Q: The target is a bacterial hemerythrin-like metal-binding protein: MSSKLNLIGFTEEYLLDIPEIDEQHKRFFDLLAKIGDAAPDLYKVLDDDEVDAVVDVLDELRDYAMLHFRTEEAYMREVDYPGIAKQKSEHNRFMTDVIRMEAEFMNGSAIPAIKIRNFMHDWYREHILELDKPFSLFYKEKTG

The starting binder is a nanobody: EVQLVESGGGLVQAGGSLRLSCVASGITLEKQLMAWYRQPPGNERDWVATIIGGKTQYADSVKGRFTVSRDNAKNTLYLQMNSLEPEDTATYYCWDVGDEIWGQGTLVTVSS

Here is the predicted structure of the unmutated complex.
């Protein structure tokens, strides 16, 4: 029984075979791993400098997510993908959830940084496997 | 307690401009993570822009047309909306994210 743990890293199961999107997915997981660099013990109450460093990485992640969602939606528009409305809704909800969690983290650390990292990881994994994969099949059929 | 009051909405022709205001009481806006959201008729609230400190972020659909700013002396958040399109029709809300406080909203209608 194999229980494979690539908790933070990009794996080949995430490949859509749309190179620009695949590279952006890889970059996102690389950025996500940087949260550990900003605060080596994400389970502890962080000091002000560590909080600032984590917030800087989270801001970079949100900026990158915006770029990535813009890219995905552009590919969907190119082929008139019927699922684009659901994709936009999921992207909007992700941004809102991360904004809320960041505020809670900054205001006395009502949640630990590890919780934000795990949320982003799990959301991206599920989003890629359940929403982006079907899109990639549609995209290849229309363009290929 | 914390209160946010939006104003400045109204009817405007496509291509026009509006400036929305969000006046805060009970908190100092300067250090808060603040956001603008909009709710088109019959839809969920969509993120528009975020501001914290001197950093701003914008949804792709409004980037280059909308500018969020803050006047700390007046404890007021602004959303300058230029080159308005009918798709910008929505009720606009400001959100004090840390306190989970929303304003009442201000309606913007963009006619074609």

How does it sit?

A: All structures and binding effects here come from computation, not measurement. Numbering runs sequentially along each chain, without an antibody scheme.

The nanobody lies against a helical surface. Its framework W47 rests on target M66, M95 and I99, and its Y37 hydrogen-bonds to target T96. From the loops, L33, I52, W95 and V97 cover a stretch from target T96 to M106. Binder K55 forms salt bridges with target D56 and D59, and binder E100 with target R100. This design is our first reference.

Q: What do L33F, K55S and W95A do together?

A: The mutant scores below the reference. It enlarges the side chain against target A103, removes the charge facing D56 and D59, and strips the ring from T96 and R100. Its placement is uncertain, and no single mutation can be blamed.

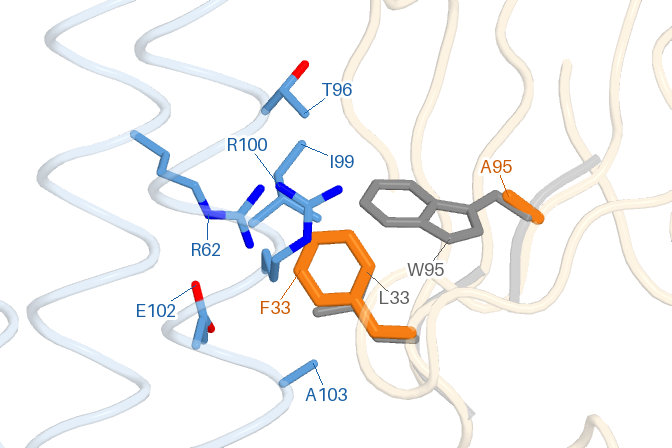
L33F and W95A overlaid on the reference pose near target T96, R100 and A103, with old side chains gray, new ones orange and target residues blue. Throughout, dashed lines are the polar contacts of just the one model drawn; some don't hold up in repeat predictions, and the text doesn't count them.

Q: And L33K, I52T and V97W?

A: They are expected to hurt. The original residues make nonpolar contacts with target I99, A103 and M106. Added charge, polarity or bulk may suit that patch poorly, but the new contacts cannot be read reliably.

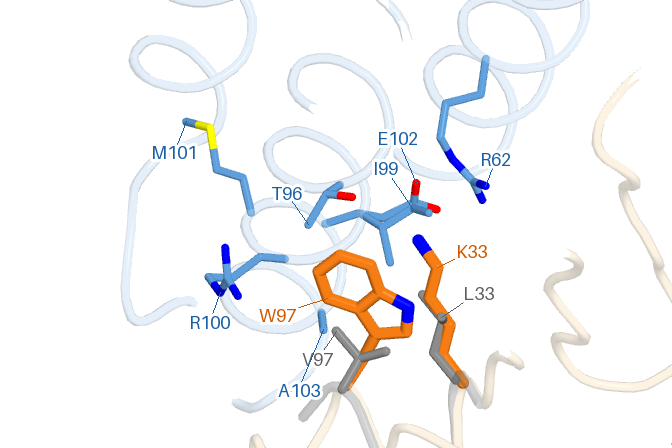
V97W and L33K on the reference pose, beside target I99, R100 and A103.

Q: What about L33V with K55S?

A: This pair is predicted to be harmful. Valine has less reach toward target A103, and serine cannot form lysine's salt bridges. Either could matter, though no dependable structure emerges.

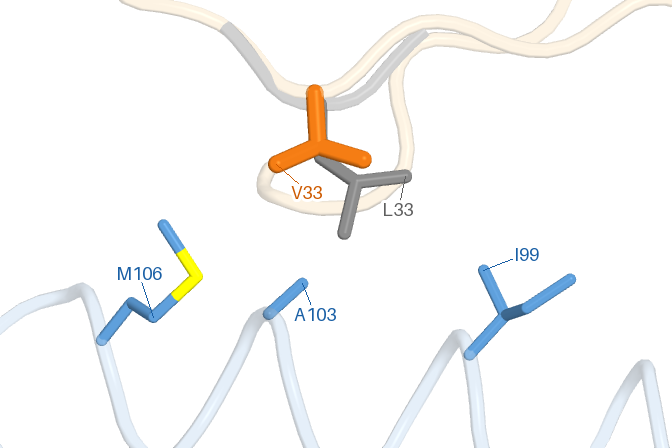
L33V on the reference pose, near target I99, A103 and M106.

Q: How do K55I and V97F fare?

A: They score below the reference, with the binding geometry unresolved. Isoleucine offers target D56 and D59 no charge, while phenylalanine might crowd I99 and A103, where valine fits.

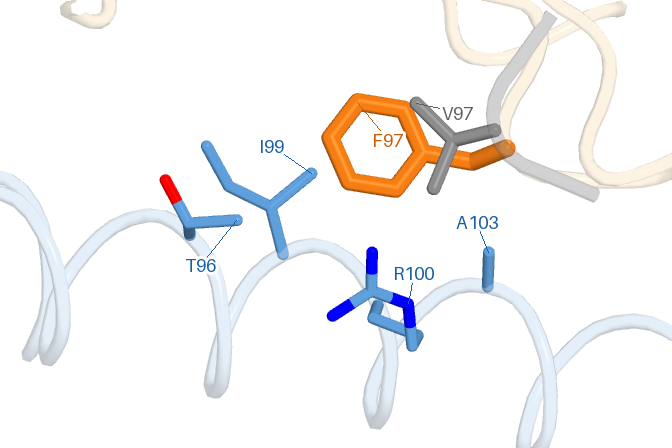
V97F on the reference pose, facing target I99 and A103.

Q: What does G98L do alone?

A: It is predicted to be helpful. Glycine in CDR3 only grazes target A103 and N107, whereas leucine lies against both and E104. Binder T50 also gains contact with target I99, and binder V97 with target R100. Leucine probably fills unused space along the helix. This mutant becomes the reference.

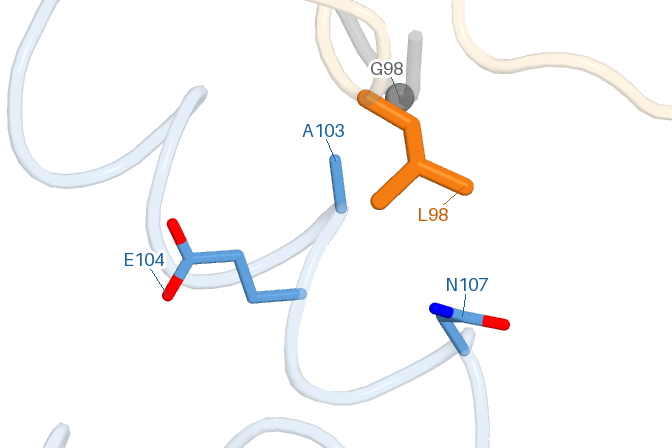
G98L beside target A103, E104 and N107.

Q: From there, what about I52M, K55A and L98M?

A: The mutant scores far below the reference and has no clear placement. Flexible methionines replace the branched residues against target M106 and the A103 patch, and the salt bridges from binder K55 are no longer possible. These effects cannot be separated.

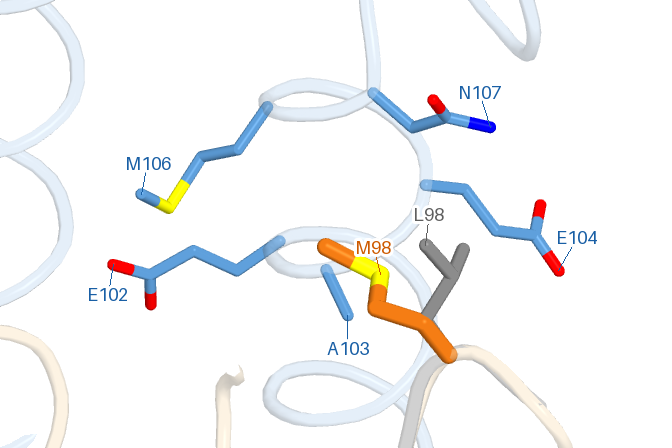
L98M on the reference pose, near target A103, E104 and N107.

Q: And T50E, I52G and L98H?

A: These are expected to hurt badly. In the reference, binder T50 hydrogen-bonds to target R62 and touches I99. The new arrangement is unclear, but glycine leaves no side chain for target M106, and the other mutations make packing positions more polar.

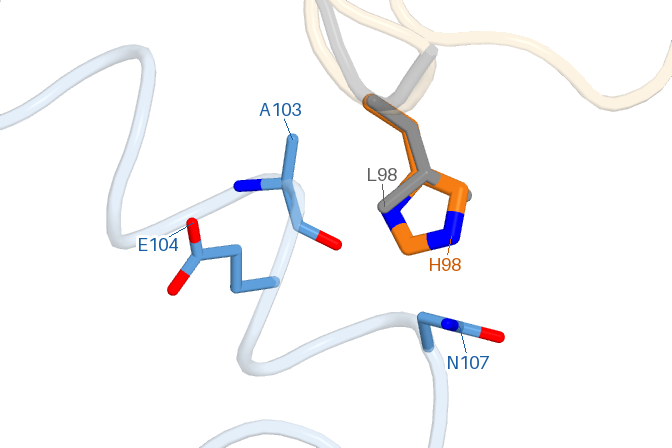
L98H on the reference pose, beside target A103, E104 and N107.

Q: What happens with E100L?

A: It is predicted to be very harmful. The binder's glutamate pairs with target R100, despite lying near the like-charged E104. Leucine removes both attraction and repulsion, so the salt bridge seems to matter more, although the mutant cannot be placed with confidence.

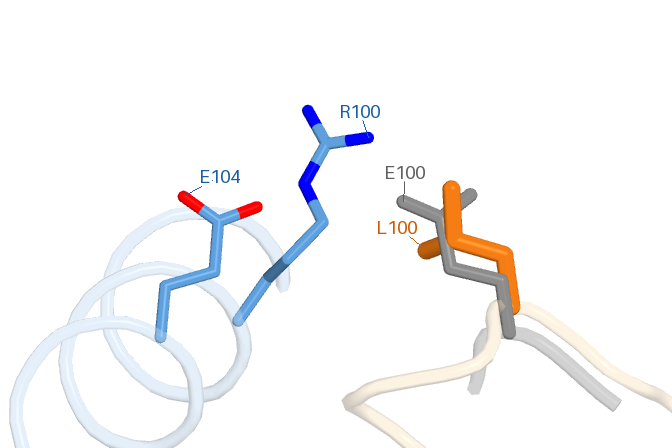
E100L with target R100 and E104.

Q: How about K55V, Q57I and E100D?

A: Together they score far below the reference, with no trustworthy pose. Valine cannot pair with the target's aspartates, and isoleucine cannot keep glutamine's hydrogen bonds to target R62, D63 and the D59 backbone. Aspartate keeps its charge but may fall short of target R100.

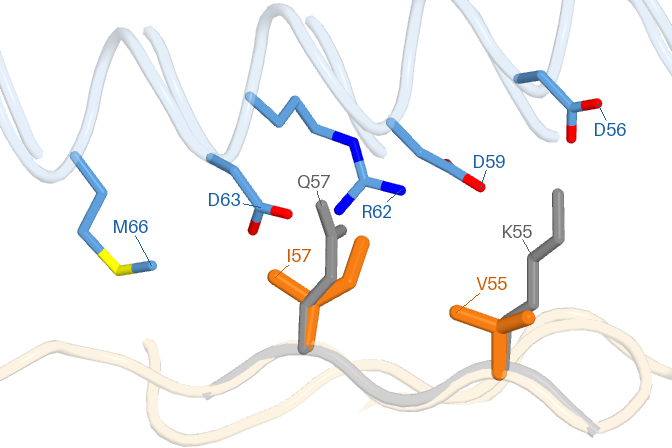
Q57I and K55V on the reference pose, near target D56, D59, R62 and D63.

Q: What does A59K do?

A: It is expected to hurt. The binder's alanine only brushes target M66. A long, charged side chain may fit poorly there, but the contacts do not settle the cause.

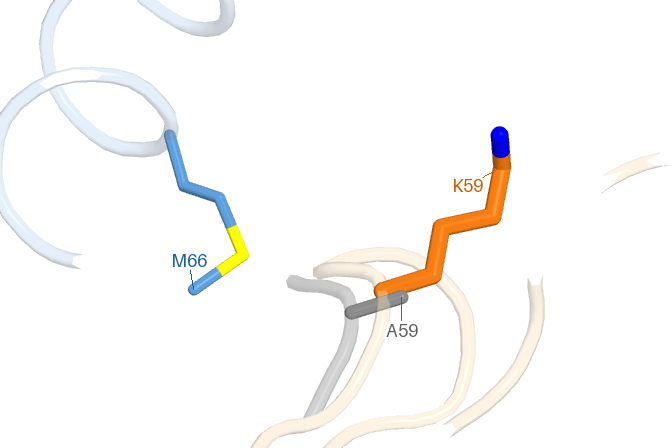
A59K beside target M66.

Q: And L33W, K55Y and Y58F?

A: That combination is predicted to be strongly harmful. Tryptophan might crowd target A103, and tyrosine lacks lysine's charge. Binder Y58, which loses its hydroxyl, hardly reaches target M66 to begin with. Where the new rings settle is uncertain.

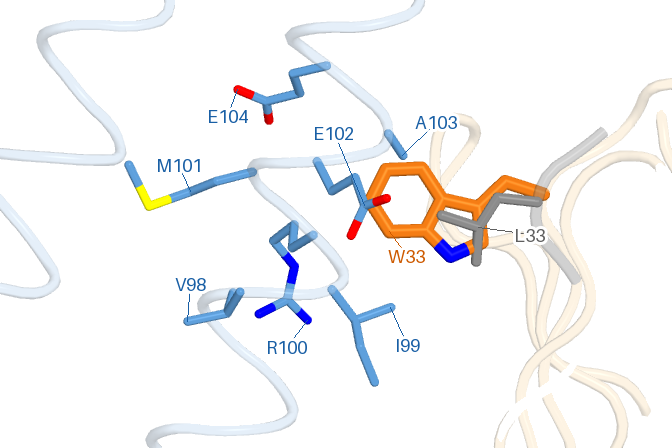
L33W on the reference pose, along target V98 to E104.

Q: What about Y58R with L98H?

A: This mutant scores far below the reference. It adds charge near target M66 and swaps the leucine against A103, E104 and N107 for a polar ring. Lost packing is plausible, but the pose is unreliable and neither mutation is isolated.

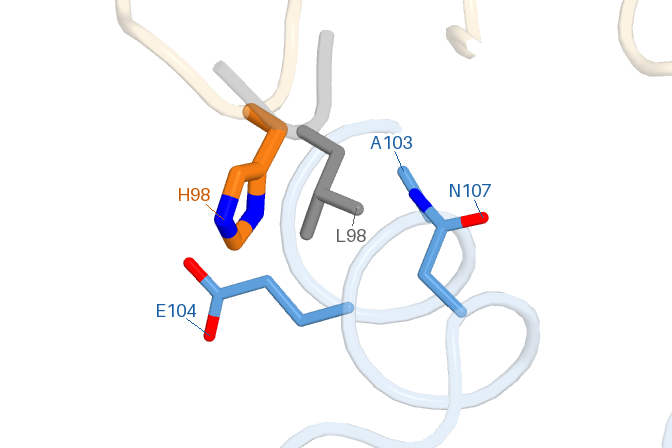
L98H near target A103, E104 and N107.

Q: How does V97K fare?

A: It is expected to hurt greatly. Valine nestles against target I99, R100 and A103. Lysine's position is unresolved, but it would probably bring a positive charge into a largely nonpolar contact beside an arginine.

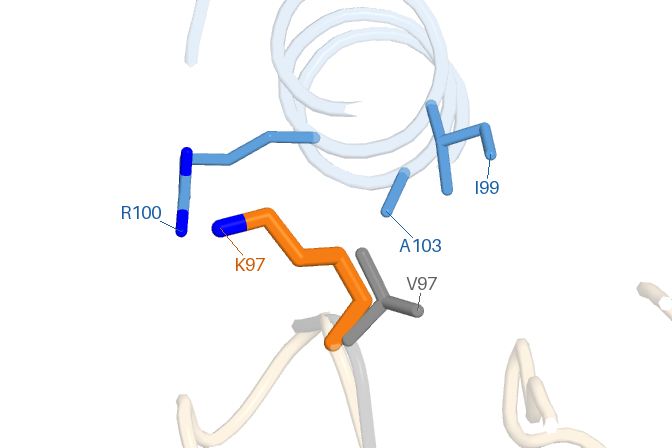
V97K on the reference pose, facing target I99, R100 and A103.

Q: What do I52V, Q57K and V97I do?

A: The mutant scores far above the reference, and the pose shifts. Binder V52 touches target A103 and N107 as well as M106. Binder K57 trades glutamine's hydrogen bonds for a salt bridge with target D59 and packing against M106. Binder I97 keeps only the contact with target R100.

Elsewhere, binder L33 gains target E104 and N107, and binder E44 exchanges its hydrogen bond to target S89 for contact with N92. Binder W47 lets go of target N92 and M95. The new charge pair and seating may explain the gain, but no mutation earns the credit alone. All three carry into the new reference.

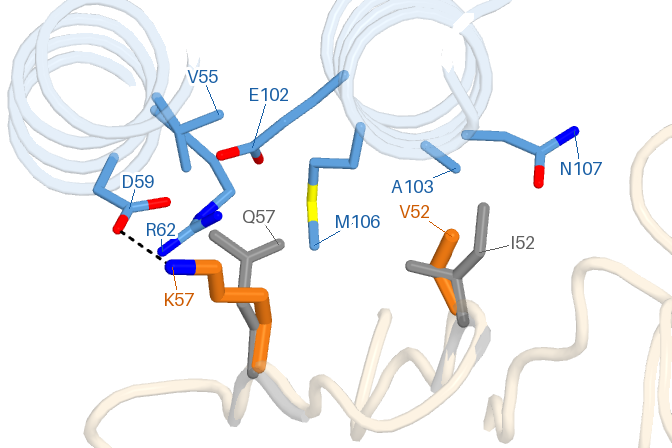
Q57K and I52V near target D59, A103, M106 and N107, with the old binder laid onto the new pose.

Q: And G54D with L98T?

A: The pair is predicted to be helpful and joins the reference. Binder position 54 has no stable contact before or after, and threonine gives up leucine's remaining contact with target E104. The contacts do not explain this gain.

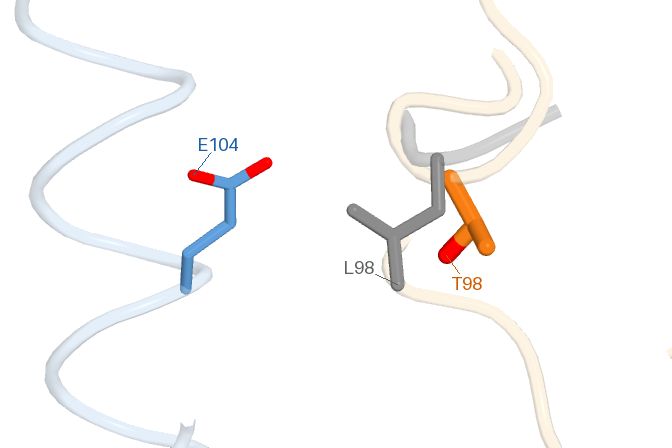
L98T with target E104.

Q: Which design is best overall?

A: The one carrying I52V, G54D, Q57K, V97I and G98T, which scores far above the start and has a confidently predicted interface: EVQLVESGGGLVQAGGSLRLSCVASGITLEKQLMAWYRQPPGNERDWVATIVGDKTKYADSVKGRFTVSRDNAKNTLYLQMNSLEPEDTATYYCWDITDEIWGQGTLVTVSS

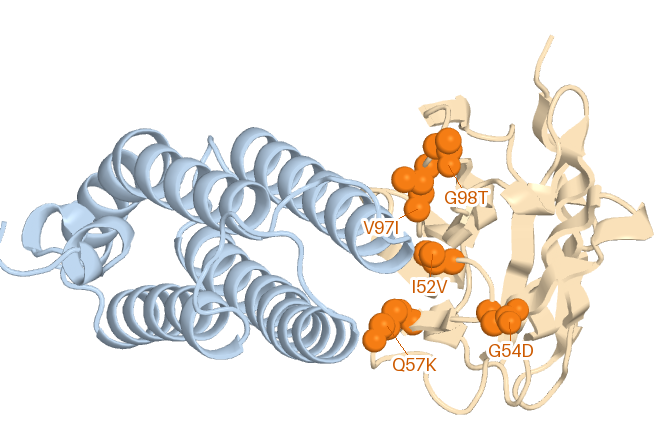
The final complex, with the target pale blue, the binder pale orange and side chains that differ from the start as orange spheres.

Q: What does this target want from a binder?

A: The predictions favor moderately sized aliphatic residues along the target helix: binder L33 and V52 around target A103 and N107, and binder I97 against target R100. They also favor a lysine at binder 57, reaching target D59. Aromatic residues support the interface, with binder W47 on target R62 and I99, and binder Y37 and W95 at target T96.

Some preferences seem to depend on the pose. Leucine at binder 98 is favored before the shift, yet afterward threonine does better when paired with G54D. Binder E100 appears important in the earlier pose, though its salt bridge is absent from the final contacts. Binder K55 ends up against target M106, and every mutant replacing it scores lower, always alongside other mutations.

The clearest things to avoid, judged in the earlier pose, are lysine at binder 59 or 97 and leucine at binder 100. Large aromatic rings at binder 33 or 97 also look unfavorable, though that evidence comes only from combinations.